# Designing a minibinder against a Mobiluncus DUF3046 domain-containing protein

Target sequence: MPAFQGGPVQRGMTRSQFKQALAEVFPHGLGETLVSDQVLTEWGMTAHQALERGADPLEVWQALLRATDRDTEENLFWHRRDLHASRH

Starting binder: DREERERLIQRYVRIITRILRYLLRLRFLARKSRSERDRRVIEILKSELEEARRELREFLREVREAGVDFSDYFSERFVERLIRRVEAAIR

Computed backbone of the complex, before any changes:
Amino acid sequence: MPAFQGGPVQRGMTRSQFKQALAEVFPHGLGETLVSDQVLTEWGMTAHQALERGADPLEVWQALLRATDRDTEENLFWHRRDLHASRH
Amino acid sequence: DREERERLIQRYVRIITRILRYLLRLRFLARKSRSERDRRVIEILKSELEEARRELREFLREVREAGVDFSDYFSERFVERLIRRVEAAIR
């Protein structure tokens, strides 16, 4: 298990965290464009379509990052940033 | 310049939106009927994709000439790969 142990009992990313990460990593409306129109190889459909069908938000997030060559460690584990971030 | 950077980012989003939307439509139509209407729509989409590809190449040139780092917004590798996807789709 990664070092993150706080928050909700889930190990993954919530839909709320997905939306927050999307807006931060892909600003200026780019995230919404990608969610709506970028086909993700892992599902053969867009992130929007995959999420409608119950796909895990973390898996969709990471697939979106891979599809756009933005899959850095910081981005892949965005939902765990509380362990490394200053929120003051 | 902050205003220049913002203008370039907004232009990027506009171009990428067109390309991804048209690629998605083209993918859908390529799996469907060979009706004359569908064939005409496919040719229109290819023409629009060709124009968007030219705009994307011009955008890349402008970014490189400006010397501004956009790595926190997009990957040039992704853009180059997208250009190749458009080239394949037009063929």

All structures and effects here are computational predictions, untested by experiment.

## Round 1. What does Glu6Asn/Arg77Leu/Phe78Gly do?

In the starting binder, our first reference, Glu6 on helix 1 hydrogen-bonds to target His28. On helix 3, Arg77 grazes target Asp69, while Phe78 rests on Thr68 and hydrogen-bonds through its backbone to Asp69.

The result is a large predicted loss, with no reliable placement of the binder. Glycine removes the ring and tends to loosen helices, which may contribute.

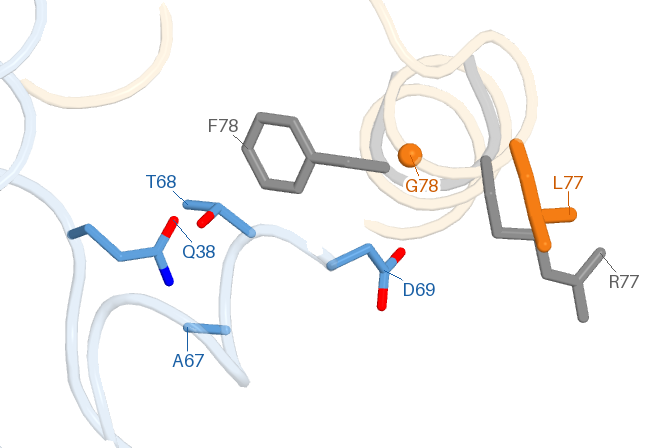
Phe78Gly/Arg77Leu overlaid on the reference pose near target Thr68 and Asp69, with old side chains gray, new ones orange and target residues blue. Dashes in these pictures mark polar contacts in a single prediction; some don't hold up in repeat predictions, and the text doesn't count them.

## Round 2. How does Glu6Asp/Leu20Val/Tyr73His/Arg77Glu fare?

Besides Glu6 and Arg77, this changes Leu20 on helix 1, which lies against target Asp37 and Gln38, and loop residue Tyr73, which covers target Pro27 and bonds through its backbone to Arg70.

The calculation strongly disfavors the set and finds no dependable pose. Shorter side chains may fall short of their partners, and Glu77 could repel target Asp69.

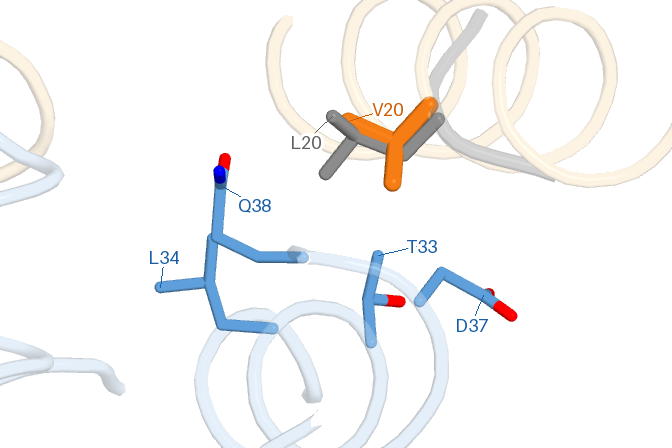
Leu20Val overlaid on the reference pose beside target Asp37 and Gln38.

## Round 3. What follows from Arg21Met/Tyr73Phe/Phe78Met?

Binder Arg21 forms a salt bridge with target Asp37, while Tyr73 and Phe78 sit against target Pro27 and Thr68.

Predicted affinity is much lower, and the docking is uncertain. These replacements remove a charge, a hydroxyl and a ring at once, so their effects cannot be separated.

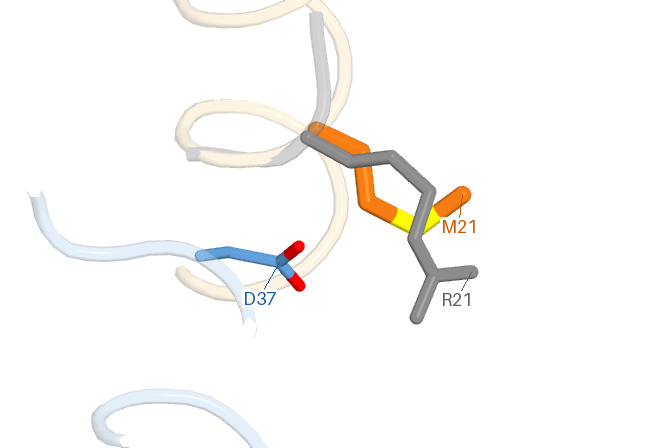
Arg21Met overlaid on the reference pose next to target Asp37.

## Round 4. What comes of Ile9Leu/Arg27Tyr/Tyr73Asp?

On helix 1, Ile9 touches target His28, and Arg27 meets target Val39 and hydrogen-bonds to the Gly44 backbone. Tyr73 again covers target Pro27.

This is predicted to weaken binding greatly, leaving no trustworthy pose. A small, charged aspartate is probably a poor substitute for a ring lying against proline.

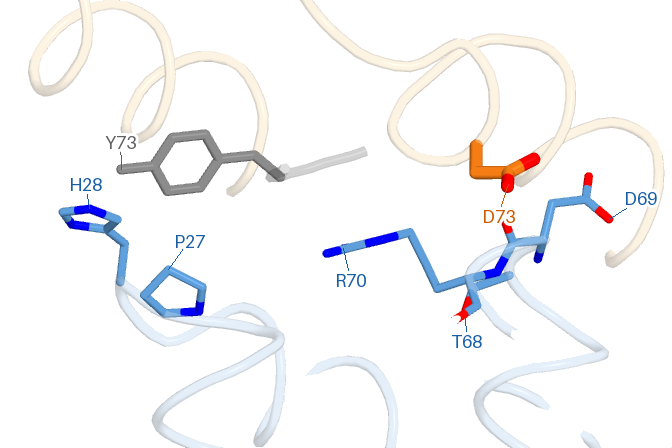
Tyr73Asp overlaid on the reference pose near target Pro27 and Arg70.

## Round 5. Where does Ile9Leu/Arg21Leu/Leu24Gly/Tyr73His lead?

Binder Ile9, Arg21 and Tyr73 contact target His28, Asp37 and Pro27 respectively, and Leu24 on helix 1 leans on target Thr46.

The set is expected to reduce affinity sharply, and the complex is poorly defined. Losing the salt bridge and putting glycine in a helix are both plausible costs. The starting binder remains the reference.

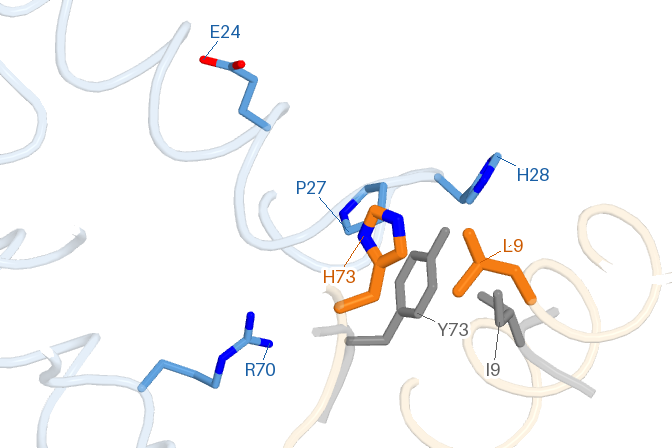
Tyr73His/Ile9Leu with target Pro27, His28 and Arg70.

## Round 6. What is the effect of Ile9Phe/Val13Tyr/Ser75Thr?

Binder Ile9 and Val13, a helical turn apart, meet target His28 and Leu30. Ser75 in the loop only skims target Thr68, Asp69 and Arg70.

A large predicted loss follows. Yet Phe9 touches target His28 and Leu30, Tyr13 lies on Gly29 and Leu30 and bonds to Thr33, and Thr75 bonds to Asp69. These added contacts do not explain the result, though the rings may be too bulky for a close fit.

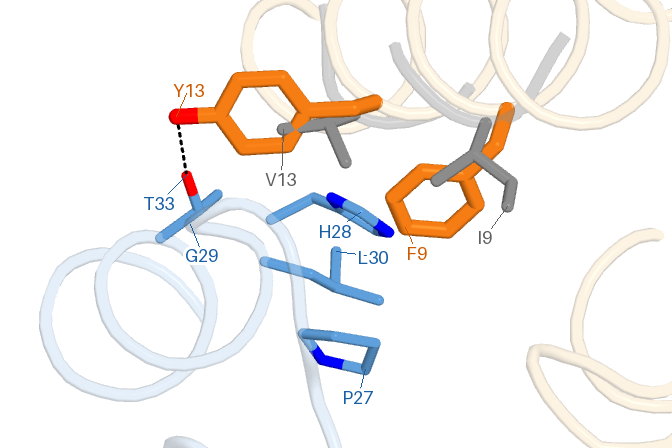
Val13Tyr/Ile9Phe beside target His28, Gly29, Leu30 and Thr33.

## Round 7. How does Val13His/Ile16Met/Arg81His turn out?

Binder Val13 rests on target Leu30, which Ile16 just brushes. Arg81 on helix 3 forms a salt bridge with target Asp69 and bonds to the Ala67 backbone.

The variant is heavily disfavored by the calculation and has no convincing pose. Histidine, shorter than arginine and mostly neutral, probably cannot reproduce those interactions, and it may fit badly beside target Leu30.

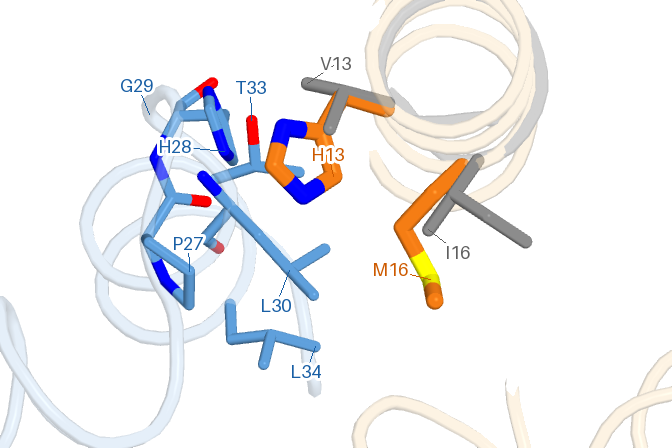
Val13His/Ile16Met overlaid on the reference pose around target Leu30.

## Round 8. What happens with Thr17Lys/Asp38Asn/Arg85Gln?

Thr17 on helix 1 touches and hydrogen-bonds to target Thr33. Binder Asp38 on helix 2 has no lasting target contact, and Arg85 on helix 3 grazes target Gln38.

This is a predicted gain and becomes the reference. Lys17 lies across target Leu30 and Thr33 and bonds to the His28 backbone, while Asn38 and Gln85 make no stable contact. Binder Gln10 and Val13 now meet target His28, Ile9 moves to Pro27, Tyr12 leaves Leu30 and Leu20 leaves Asp37. Lysine's longer reach may help, but no replacement is tested alone.

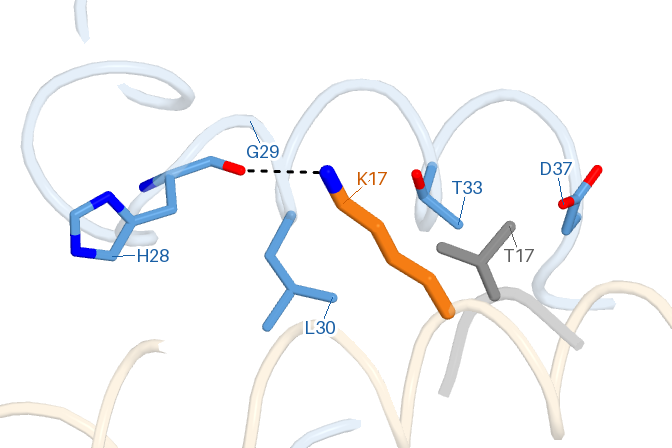
Thr17Lys with target His28, Leu30 and Thr33.

## Round 9. What does Lys17His/Leu20Tyr/Leu24His/Asp72Tyr bring?

Alongside the new Lys17, binder Leu20 contacts target Leu34 and Gln38, and Leu24 contacts Asp37 and Thr46. Loop residue Asp72 bonds through its backbone to target Arg70.

Predicted affinity falls steeply, and no pose is credible. Rigid rings may fit poorly where flexible chains lay along the target helix.

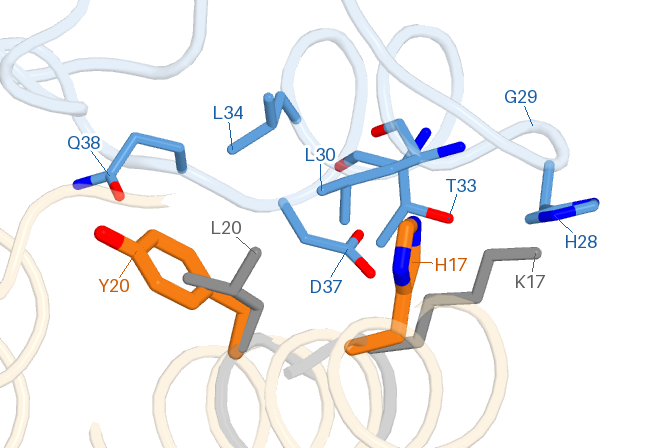
Lys17His/Leu20Tyr overlaid on the reference pose near target Leu30, Thr33, Leu34 and Gln38.

## Round 10. How does Ile9Leu/Gln10Glu/Leu24Arg/Ile44Glu compare?

Binder Ile9 touches target Pro27, Gln10 touches His28, and Leu24 touches Asp37 and Thr46. Ile44 on helix 2 has no regular partner on the target.

The set is expected to enhance affinity and is carried forward as the reference. Leu9 spans target Pro27 and His28, Glu10 and Arg24 keep their predecessors' partners, and Glu44 stays out of contact. Binder Phe74 gains target Leu30 as Ile16 loses it. Positive charge near target Asp37 plausibly helps. Leu9 also appeared in rounds 4 and 5, so those losses may stem from its companions.

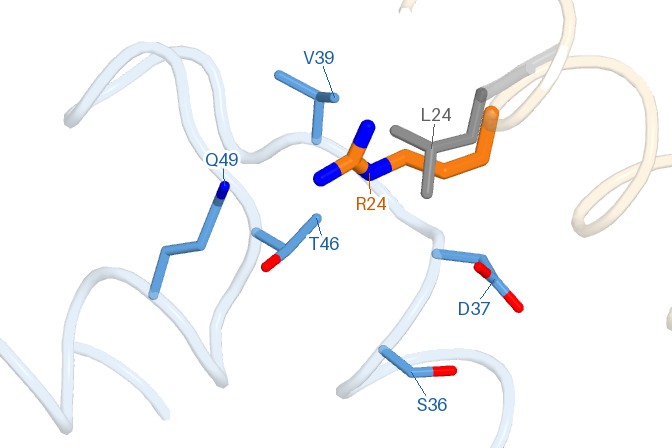
Leu24Arg near target Asp37 and Thr46.

## Round 11. What results from Leu9Met/Lys17Glu/Arg27Leu?

Binder Leu9 covers target Pro27 and His28. Lys17 runs over target Gly29, Leu30 and Thr33 to bond with the His28 backbone, and Arg27 now only brushes Val39.

Binding is predicted to weaken greatly. Met9 keeps only target His28, Glu17 keeps only Thr33, and Leu27 has no lasting contact. Thinner packing may be responsible, along with an added negative charge near target Asp37.

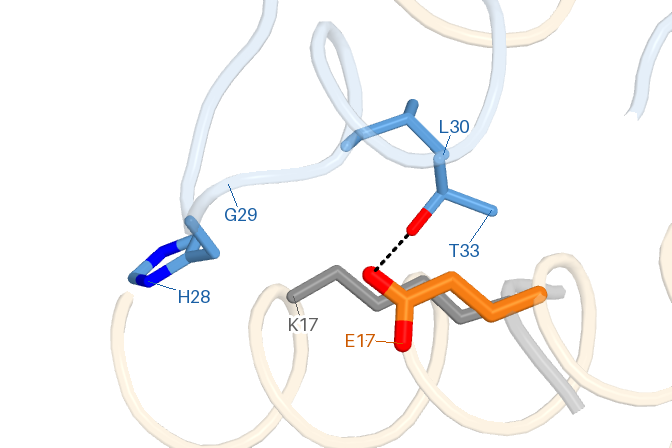
Lys17Glu with target His28, Gly29, Leu30 and Thr33.

## Round 12. What about Val13Trp/Arg27Met/Asp72Gln/Phe78Thr?

Binder Val13 nestles against target His28 and Leu30, and Arg27 skims Val39. Asp72 and Phe78 make backbone hydrogen bonds to target Arg70 and Asp69, with the ring on Thr68.

The predicted loss is large, and the binder's position is unresolved. Every ring tried at position 13 accompanies a loss, suggesting limited room, although shrinking Phe78 could also matter.

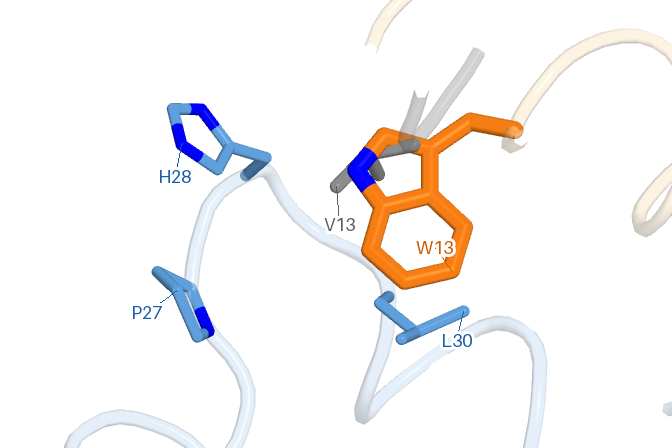
Val13Trp overlaid near target Pro27, His28 and Leu30.

## Round 13. What does Arg57Glu/Glu62Lys/Phe74Val change?

Binder Arg57 and Glu62 on helix 2 have no persistent target contacts, while loop residue Phe74 rests on target Leu30.

The calculation favors this variant, making it the reference. Glu57 and Lys62 remain out of contact, and Val74 only grazes target Leu30 and Arg70. Binder Val13 gains target Pro27, Tyr73 regains a backbone bond to Arg70 lost in round 10, and Ser75 trades a hydrogen bond to Asp69 for packing. A smaller residue may let the loop settle, but the charge reversals could contribute too.

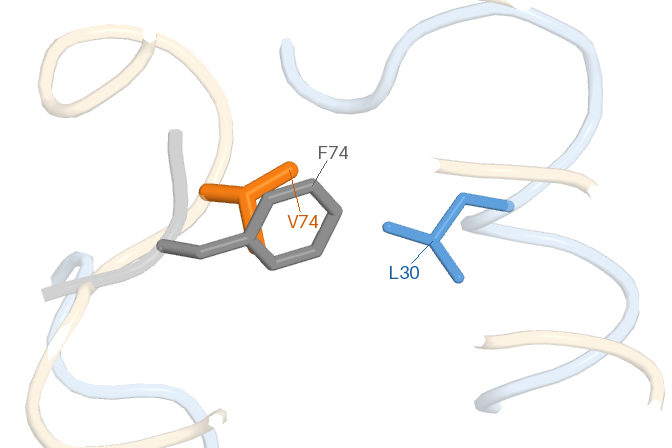
Phe74Val beside target Leu30.

## Round 14. How does Lys17Ile/Arg24Lys/Phe78Tyr perform?

Binder Lys17 still stretches from target Thr33 to the His28 backbone. Arg24 now forms a salt bridge with target Asp37 and bonds to the Ser36 backbone, and Phe78 lies on Leu34 and Thr68.

Predicted affinity is essentially unchanged, so the reference stays. Ile17 keeps target Leu30 and Thr33, Lys24 preserves arginine's interactions, and Tyr78 keeps Thr68 and bonds to Gln38. Binder Arg27 gains a bond to the target Asp37 backbone, while Arg77 loses its salt bridge to Asp69. Packing at position 17 may therefore matter more than lysine's hydrogen bond.

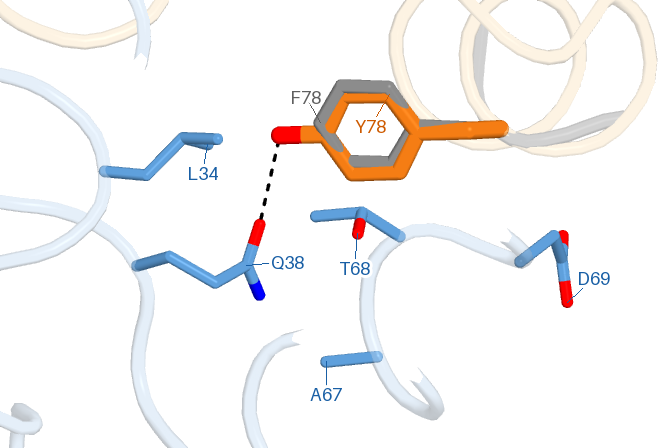
Phe78Tyr with target Leu34, Gln38 and Thr68.

## Round 15. What follows from Leu9Met/Tyr73Leu/Phe78Tyr/Arg81Phe?

Binder Leu9 and Tyr73 share target Pro27, Phe78 lies on Leu34 and Thr68, and Arg81 engages Asp69 and the Ala67 backbone.

The set is expected to reduce affinity severely. Met9 and Leu73 retain the old contacts and Tyr78 again bonds to target Gln38, but Phe81 merely brushes Gln38. Since Tyr78 was tolerated in round 14, losing arginine's salt bridge and hydrogen bond is the likeliest cause.

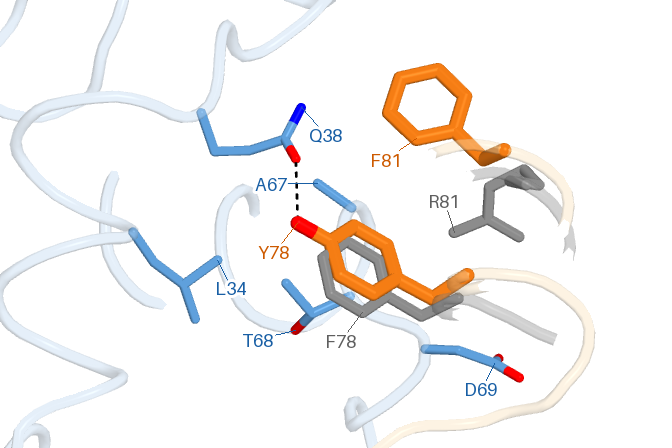
Phe78Tyr/Arg81Phe near target Gln38, Ala67, Thr68 and Asp69.

## Round 16. Where does Arg24Phe/Arg77Glu/Phe78Ser/Arg81Ala lead?

Binder Arg24 pairs with target Asp37, Arg77 and Arg81 both pair with Asp69, and Phe78 covers Leu34 and Thr68.

The calculation strongly disfavors this variant and cannot place it with confidence. Removing those salt bridges and the ring, while setting an acid beside target Asp69, probably undermines both ends of the interface.

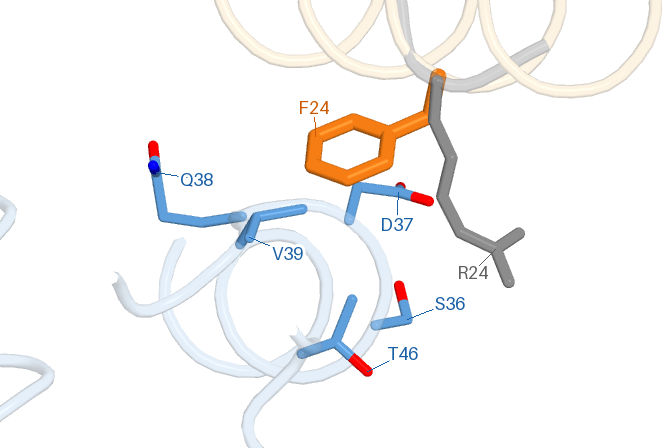
Arg24Phe overlaid on the reference pose near target Ser36 and Asp37.

## Round 17. What comes of Leu9Asn/Arg21Lys/Phe78Ile?

Binder Leu9 covers target Pro27 and His28, Arg21 now only skims Thr33 and Asp37, and Phe78 rests on Leu34 and Thr68.

The outcome is a large predicted loss. The binder shifts: Asn9 bonds to the target His28 backbone, Lys21 touches Asp37, and Ile78 meets Phe26 and Thr68. Binder Lys17 gains a salt bridge to target Asp37, but Glu6 and Glu10 lose His28. The new polar contacts apparently cannot make up for the disturbed packing.

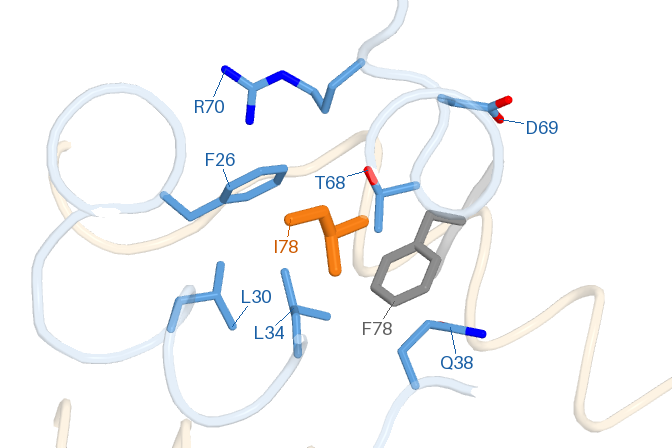
Phe78Ile among target Phe26, Leu34 and Thr68.

## What the predictions favor

The best design comes from round 13 and also carries the replacements of rounds 8 and 10. Its interface is confidently modelled, and its predicted affinity is much higher than at the start.

Final binder: DREERERLLERYVRIIKRILRYLRRLRFLARKSRSERNRRVIEELKSELEEARRELEEFLRKVREAGVDFSDYVSERFVERLIRQVEAAIR

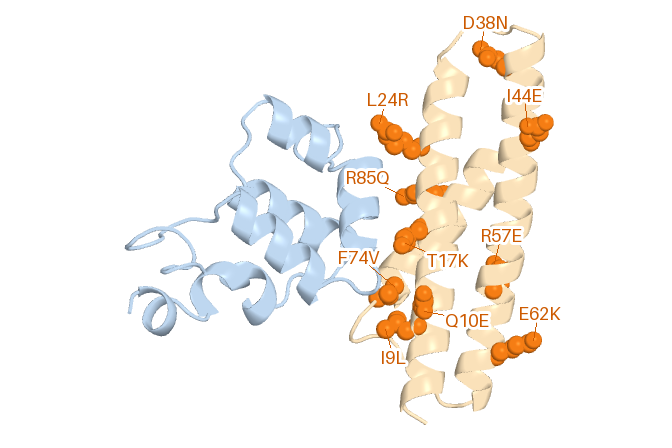
The final complex, with the target pale blue, the binder pale orange and side chains that differ from the start as orange spheres.

Because replacements always come in groups, preferences at single positions are inferences. Around target Pro27, His28 and Leu30, the predictions favor aliphatic Leu9 and compact Val13, with Glu6 and Glu10 against His28. Position 17 suits a side chain that covers target Leu30 and Thr33, such as lysine or isoleucine, and Leu20 continues that packing onto Leu34.

The target's aspartates favor positive partners: arginine or lysine at binder position 24 for Asp37, and Arg81, supported by Arg77, for Asp69. An aromatic ring at position 78 covers target Thr68. In the loop, Tyr73 rests on target Pro27, the backbones of Asp72 and Tyr73 bond to Arg70, and a small residue suffices at position 74.

The predictions argue against rings at binder position 13, acids at 17 or 77, non-aromatic residues at 78, replacing Tyr73, and removing the positive charge at 24 or 81.